The target is the molybdopterin synthase subunit MoaD from Arachidicoccus.

Target sequence: MNAEAEVLFFGNLTEVTGESSIRLWDVEDTDSVEQIVLNRYPELRKQMYLIALDRQLIHTNRLLKNNHTIAFMPPFSGG

Starting nanobody, numbered sequentially along the chain: QVQLVESGGGLVQAGGSLRLSCAVSGRTSSINVMGWFRQAPGKEREFVAGIRWSGNLTYVADSAKGRFTISRDNAKNSVYLQMDSLKPEDTALYYCAANDKGPTSITILEDFYNYWGQGTQVTVSS

Computed backbone of the complex, before any changes:
């Protein structure tokens, strides 16, 4: 079954989206969450970012089974 | 350490179709994102479509949405751009690009792509 996700934005990404957090329902995986976020906030396509699922950085698609926190963060190196 | 070679360009009439291929060689396990860019005469190079090397994320620029499809075949280390309903304004030199640095986001900014092919010419006649 599909899950809920709280999506957090950190650093300059809060200014890009105008949000510190949003909630999404009926999401099935992290790629789906990312697609929804990018469609909603198209200026993120001009950003580089990392994604963490429940405080762990991810580099591949992950299935969502229950309620999760998904964080969008600027890459380090600059901060 | 990554080499990109485009093919499939050519001359086609408006309304026609072409399929571009990008063969990827070298350290392909390090690739995060692949993209297609194009540059028309007298214009800046612009993003066309991008695909994450693993997973299901793709993106096609608004100018090509509904007409172009990006796909990949990891077994053949190849990325494809299917271009349908071609218009004369699609005439450009098309480049395959790759990013193998940390973030896996598909960005439209060419500065985030660190490997580039030589390009393949697409010419759409009216």
């Amino acid at each position: 079954m599909n899950a809920e996700a709280e999506v957090l934005f950190f650093g300059n990404l809060t200014e890009v989206t105008g949000e510190s957090s949003i909630r999404l329902w009926d999401v099935e995986d992290t790629d789906s969450v990312e697609q929804i976020v990018l469609n909603r906030y198209p200026e993120l396509r001009k950003q580089m970012y990392l994604i963490a699922l429940d405080r762990q950085l991810i580099h591949t698609n992950r299935l969502l089974k229950n309620n999760h926190t998904i964080a969008f963060m600027p890459p380090f190196s600059g901060g | 350490q990554v080499q990109l070679v485009e093919s499939g360009g050519g001359l086609v009439q408006a309304g026609g179709s072409l399929r571009l291929s990008c063969a990827v060689s070298g350290r392909t396990s390090s690739i995060n994102v692949m993209g297609w860019f194009r540059q028309a005469p007298g214009k800046e190079r612009e993003f066309v479509a991008g695909i994450r090397w693993s997973g299901n994320l793709t993106y096609v620029a608004d100018s090509a949405k509904g007409r172009f499809t990006i796909s990949r075949d990891n077994a053949k280390n190849s990325v494809y751009l299917q271009m349908d309903s071609l218009k004369p304004e699609d005439t450009a030199l098309y480049y395959c690009a790759a990013n193998d640095k940390g973030p896996t986001s598909i960005t439209i900014l060419e500065d985030f792509y660190n490997y580039w092919g030589q390009g393949t010419q697409v010419t759409v006649s009216s």

Nothing here is measured: all structures and outcomes are computed predictions.

## Round 1: positions 54 and 59

The nanobody swaps S54→D + Y59→N, both in CDR2, are predicted to be neutral. Like the serine, D54 only grazes the target, and N59 lies against target R45 as the tyrosine does, so the ring seems dispensable. The starting sequence remains the working design.

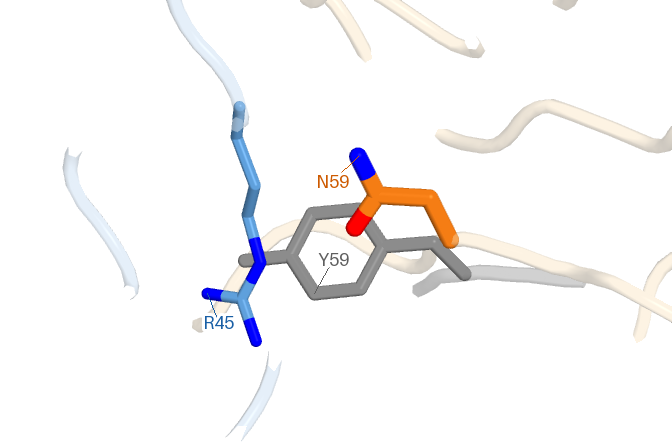
Y59→N beside target R45, with the old side chain gray, the new one orange and target residues blue. Throughout, dashed lines are the polar contacts of just the one model drawn; the description keeps to bonds found in a majority of the models.

## Round 2: positions 56, 103 and 112

With N56→S + P103→F + F112→Y, predicted binding is about the same. In CDR2, S56 keeps the backbone hydrogen bond to target D31, and in CDR3, Y112 still rests on target M48. F103 retains the proline's contacts with target M48 and P75 but loses Y49 and L50, while its neighbors T104 and S105 gain hydrogen bonds to the target backbone. Gains and losses may cancel, and nothing is kept.

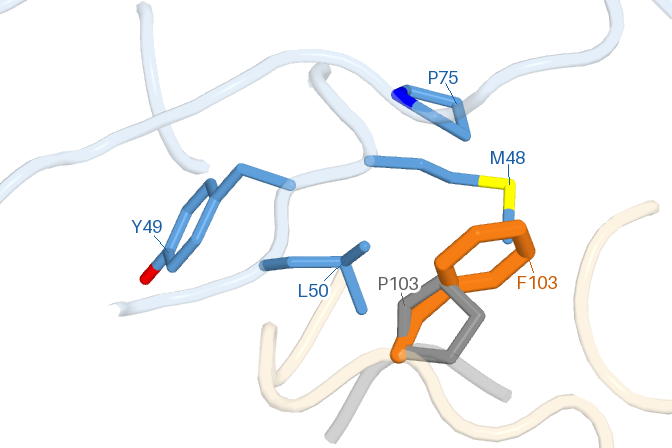
P103→F with target M48, Y49, L50 and P75.

## Round 3: positions 105 and 108

Trimming CDR3 with S105→A + I108→V makes no real difference by the score. A105 still sits against target Y49. V108 gives up the isoleucine's packing on target R45 and K46 but preserves the main-chain hydrogen bond to R45, which needs no particular side chain. The working design is unchanged.

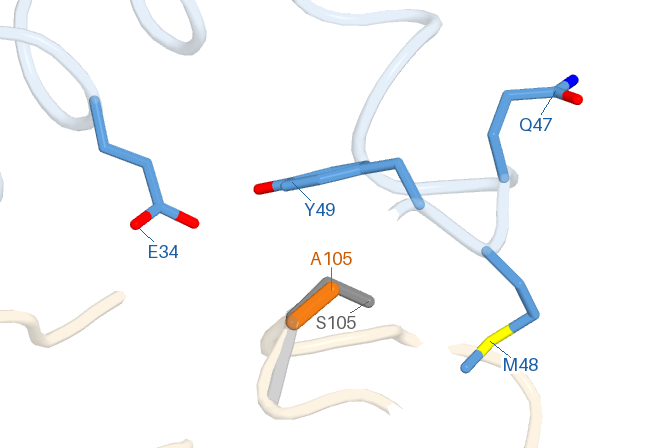
S105→A with target E34, Q47, M48 and Y49.

## Round 4: positions 56 and 112

N56→S + F112→Y, this time with the nanobody's P103 intact, is predicted to be neutral. S56 adds a hydrogen bond to target D31, and Y112 covers target M48 as phenylalanine does. An extra bond at an exposed site may gain little because water competes for it. Neither swap is retained.

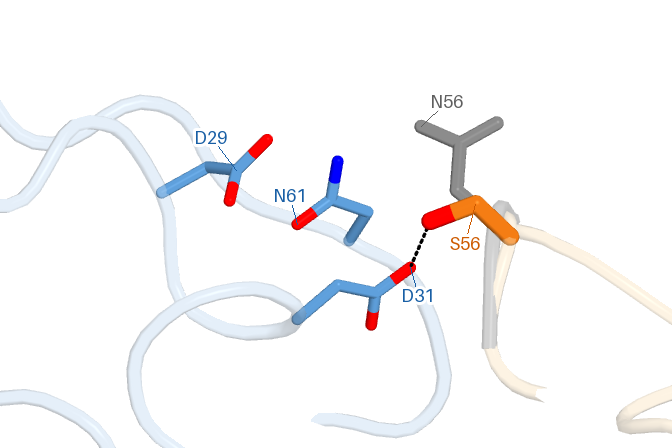
N56→S with target D29, D31 and N61.

## Round 5: positions 52 and 106

The R52→N + I106→D variant is less likely to bind, by the model, and is dropped. It has no reliable pose, so only the old contacts can guide us. In CDR2, R52 forms salt bridges with D31 and E34 on a target helix, which a short, neutral asparagine cannot replace. That is the likelier cost, since I106 merely brushes target R45, though the new charge could also contribute.

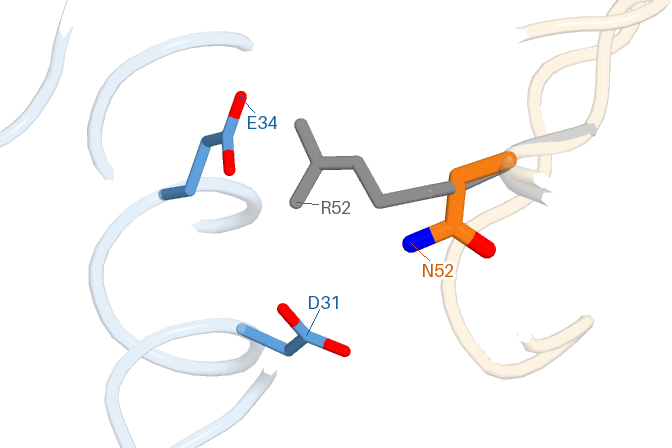
R52→N, laid onto the earlier design's pose, with target D31 and E34.

## Round 6: positions 55 and 57

G55→Y + L57→T is inferior by the score and is set aside. The model cannot place this variant with confidence. The nanobody's L57 normally lies across target E34 and Q35, and threonine offers less reach and less nonpolar surface. Tyrosine may also crowd the loop where G55 skims target D31.

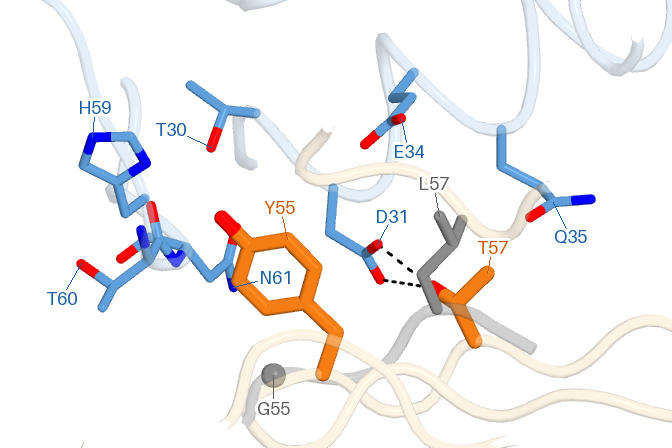
G55→Y + L57→T with target D31, E34, Q35 and nearby residues.

## Round 7: positions 103 and 104

Predicted binding is stronger with P103→V + T104→R in CDR3. V103 keeps the hydrophobic contacts with target M48, L50 and P75. Where T104 hardly reaches target H59, arginine lies along Y49, I51, H59 and T60, hydrogen bonds to the H59 backbone and forms a salt bridge with D31. Its main chain also pairs with that of target Y49, and nanobody K101 and S105 settle onto target M48.

Arginine suits this site, with a long aliphatic stem for packing and a charged tip for the acid. It probably supplies much of the gain, although the swaps are not tested separately. Both enter the working design.

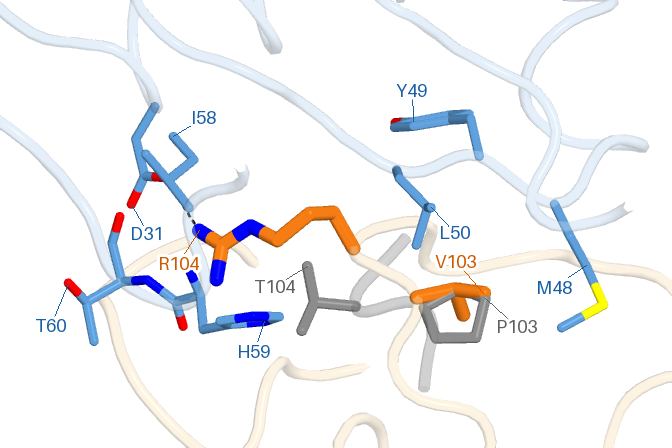
P103→V + T104→R with target D31, M48, Y49, L50, H59 and nearby residues.

## Round 8: positions 54 and 105

S54→G + S105→R is predicted to be strongly deleterious and is discarded, with no trustworthy pose to inspect. In the working design, S54 hydrogen bonds to the backbone of target H59, while S105 tucks against target M48 and Y49 and bonds to the backbone at Q47 and Y49. Glycine removes a hydroxyl, and arginine is probably too large for the serine's niche.

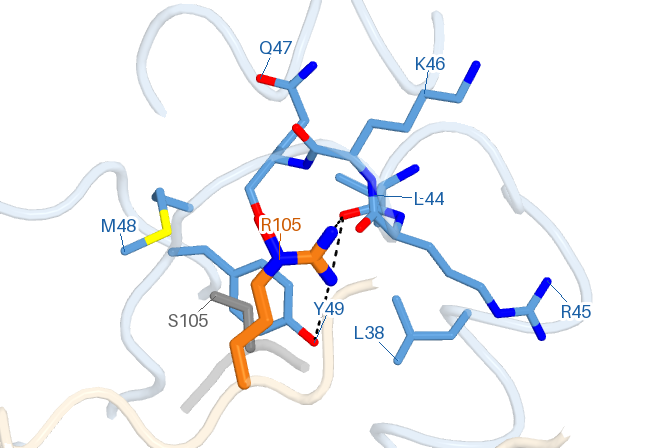
S105→R with target R45, K46, Q47, M48, Y49 and nearby residues.

## Round 9: positions 54 and 56

S54→E + N56→R makes the nanobody more likely to bind, by the model. E54 trades the serine's bond to target H59 for packing on T60. R56 replaces a glancing contact with a salt bridge to target D29 and a backbone hydrogen bond to D31, and nanobody L57 now touches D31 too. Another positive charge facing this acidic stretch is a plausible source of the gain, though E54 may share the credit. Both are carried forward.

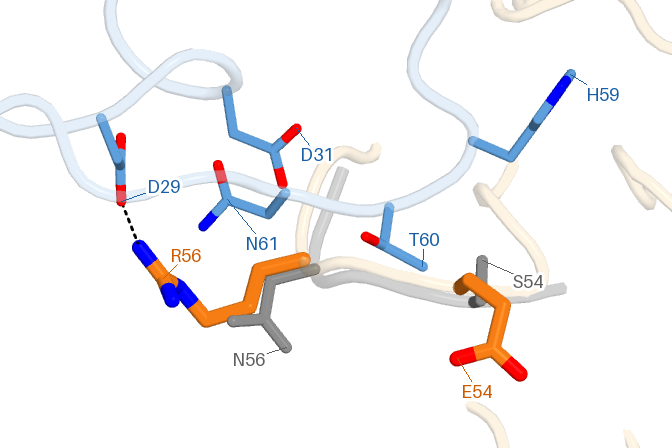
S54→E + N56→R with target D29, D31, H59, T60 and N61.

## Round 10: positions 57, 107 and 109

Predicted binding is much weaker after L57→S + T107→V + L109→F, and the working design stands. No dependable pose emerges, but each swap disturbs a contact. Serine cannot match L57's coverage of target D31, E34 and Q35. Valine lacks the hydroxyl that T107 offers to the backbone of target R45, and phenylalanine changes the shape that meets target K46. Any of these could be responsible.

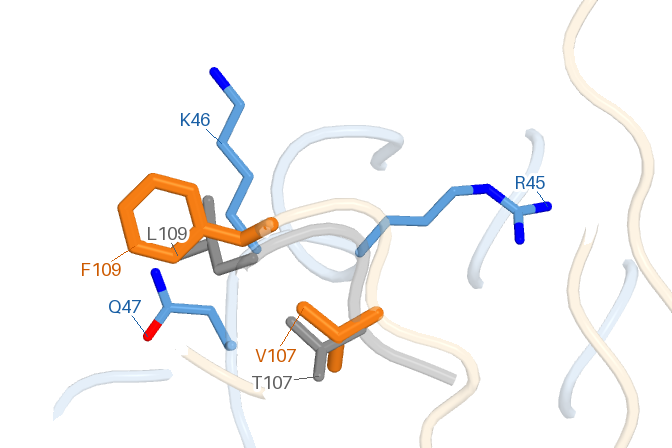
T107→V + L109→F with target R45, K46 and Q47.

## Round 11: positions 103 and 105

By the score, V103→M + S105→L is far inferior, so it is not kept. M103 stays on target M48 and L50 but loses P75. L105 still packs on target M48 and Y49 but cannot make the serine's hydrogen bonds, and nanobody R104 loses its main-chain pairing with Y49. Since alanine was tolerated at 105, leucine's bulk may be pushing the loop out of place.

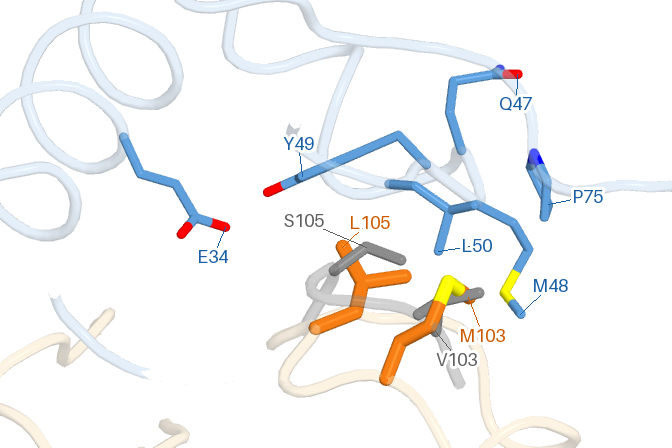
V103→M + S105→L with target M48, Y49, L50, P75 and nearby residues.

## Round 12: positions 59 and 112

Y59→H + F112→W leaves predicted binding essentially unchanged. The nanobody's H59 takes over the contact with target R45. W112 stays on target M48 and extends to F76, while nanobody T107 gains contact with M48 and K101 loses it. Both positions appear tolerant of different rings, and the working design stays as it is.

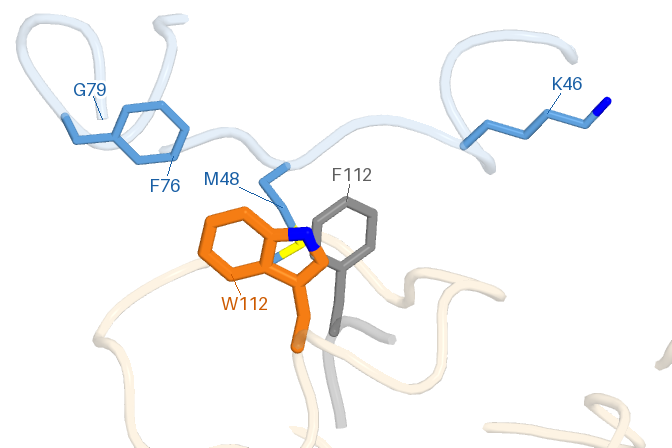
F112→W with target K46, M48, F76 and G79.

## Round 13: positions 103, 104 and 109

The combination V103→I + R104→T + L109→D is much less likely to bind, by the model, and is rejected. T104 keeps the main-chain bond to target Y49 but loses the D31 salt bridge and the contacts with H59 and T60. I103 holds only target M48. D109 leaves target K46 despite their opposite charges, suggesting that leucine's packing against the lysine is the more useful interaction. The losses are too widespread to assign to one swap.

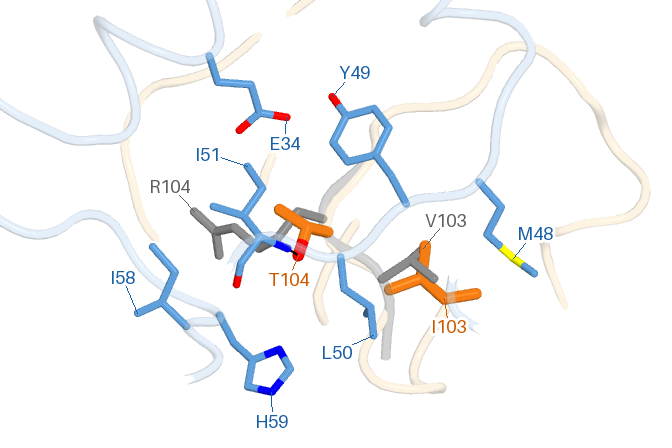
V103→I + R104→T with target M48, Y49, L50, I51, H59 and nearby residues.

## Round 14: positions 102, 104 and 105

G102→R + R104→Y + S105→G is predicted to be deleterious and goes no further. R102 reaches target H59, and Y104 packs extensively and bonds to the backbone of target I58, H59 and T60. However, tyrosine cannot form the salt bridge to target D31, and G105 gives up the serine's hold on target Q47, M48 and Y49 for a backbone bond to E34. The new contacts apparently fail to compensate for the lost charge pair and snug fit.

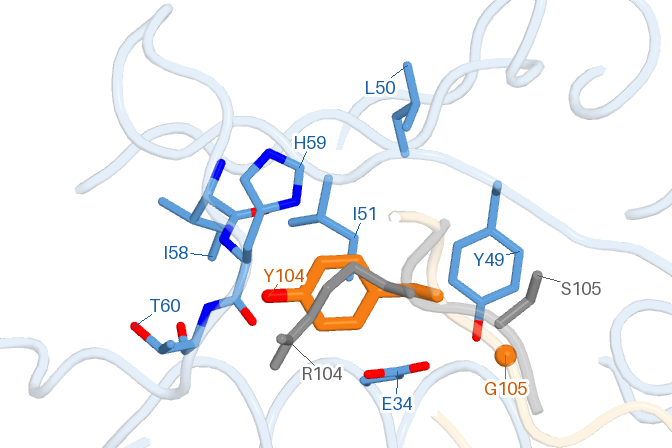
R104→Y + S105→G with target E34, Y49, I58, H59, T60 and nearby residues.

## Round 15: positions 31, 99 and 102

With I31→V + N99→L + G102→P, predicted binding is much stronger, and all three join the working design. L99 adds hydrophobic packing on target M48, where asparagine has no lasting contact. Position 31, in CDR1, stays clear of the target, and P102 only skims target L50 and H59, as glycine does. Nanobody S105 even loses its bond to target Q47.

The contacts alone hardly explain so large a gain. Replacing flexible glycine with proline may hold CDR3 in its bound shape, but that is an inference.

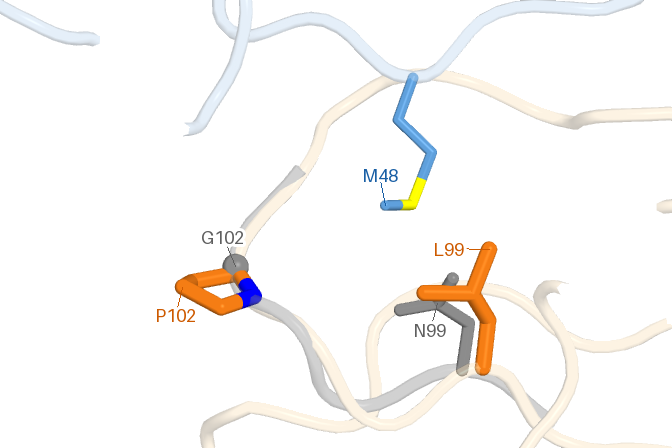
N99→L + G102→P with target M48.

## Round 16: positions 101 and 108

K101→N + I108→V proves far inferior by the score and is abandoned. N101 loses the lysine's packing on target M48, and V108 keeps target R45 but loses K46. The loop's other contacts shift too: L99 leaves target M48 and V103 leaves target P75. Valine at 108 was tolerated in round 3, which casts suspicion on the shorter side chain at 101, although the surrounding loop has since changed.

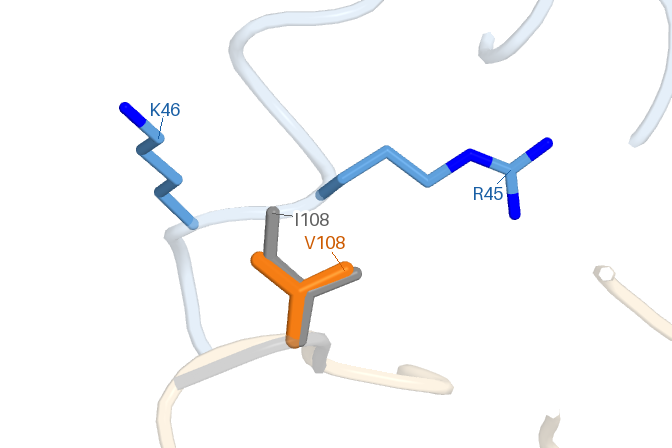
I108→V with target R45 and K46.

## Round 17: positions 105 and 107

The model makes S105→L + T107→D far less likely to bind and finds no convincing pose, so the working design is retained. Nanobody S105 and T107 hydrogen bond to the target backbone at Y49 and R45, respectively. Leucine again brings bulk without a hydroxyl, and a charged aspartate cannot donate a bond to a backbone carbonyl as threonine can. Either could unseat this part of CDR3.

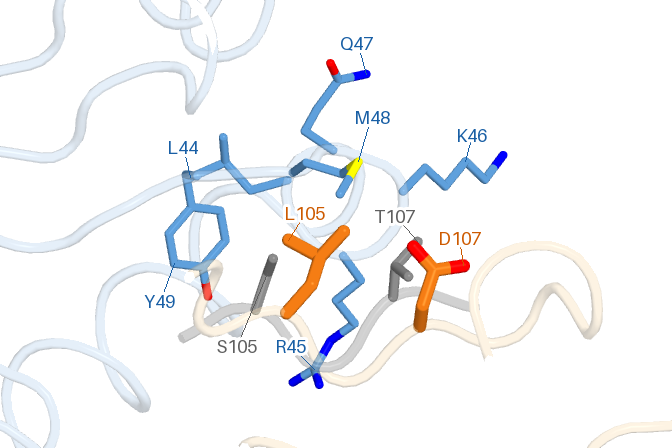
S105→L + T107→D with target R45, Q47, M48, Y49 and nearby residues.

## Round 18: positions 52 and 59

R52→K + Y59→R weakens predicted binding sharply and is not adopted. K52 keeps the salt bridge to target E34 but only packs on D31, perhaps because its single amino group cannot span the acids as arginine's broad tip does. R59 reaches target L38 but puts a positive charge beside target R45, where neutral residues were tolerated. Nanobody E54 also loses a hydrogen bond to the backbone of target N61.

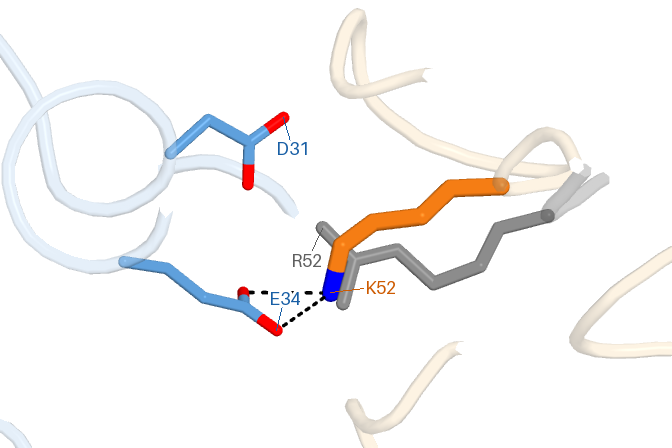
R52→K with target D31 and E34.

## What the predictions favor

The best design overall is that of round 15, which is far more likely to bind than the start, by the model. It carries I31→V + S54→E + N56→R + N99→L + G102→P + P103→V + T104→R.

Final sequence: QVQLVESGGGLVQAGGSLRLSCAVSGRTSSVNVMGWFRQAPGKEREFVAGIRWEGRLTYVADSAKGRFTISRDNAKNSVYLQMDSLKPEDTALYYCAALDKPVRSITILEDFYNYWGQGTQVTVSS

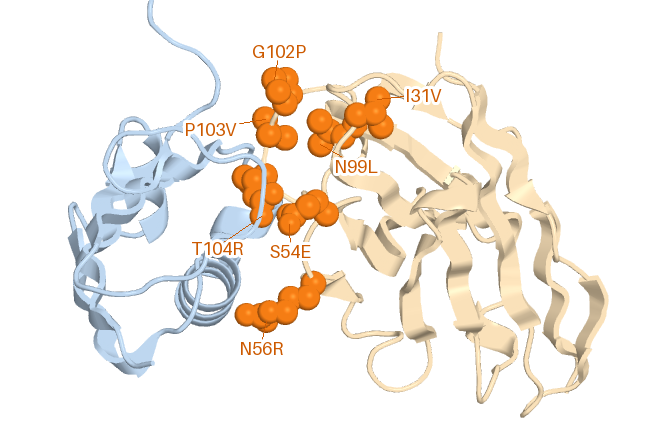
The final complex, with the target pale blue, the nanobody pale orange and side chains that differ from the start as orange spheres.

The predictions favor arginines at nanobody positions 52, 56 and 104, facing the acidic patch of target D29, D31 and E34, with L57 packed alongside. They also favor nonpolar cover for target M48, supplied by L99, the stem of K101, V103 and an aromatic at 112, with proline at 102 possibly steadying the loop.

CDR3 also grips the target backbone, through the main chain at 104 and 108 and the small hydroxyl side chains of S105 and T107, while I108 and L109 pack against the target's R45–K46 segment. Position 59 accepts varied neutral residues.

The changes to avoid are bulk at 105, a positive charge at 59, replacement of R52, R104 or T107, and shorter polar residues at 57, 101 or 109. Every swap was made in combination, so these preferences for individual positions remain inferences.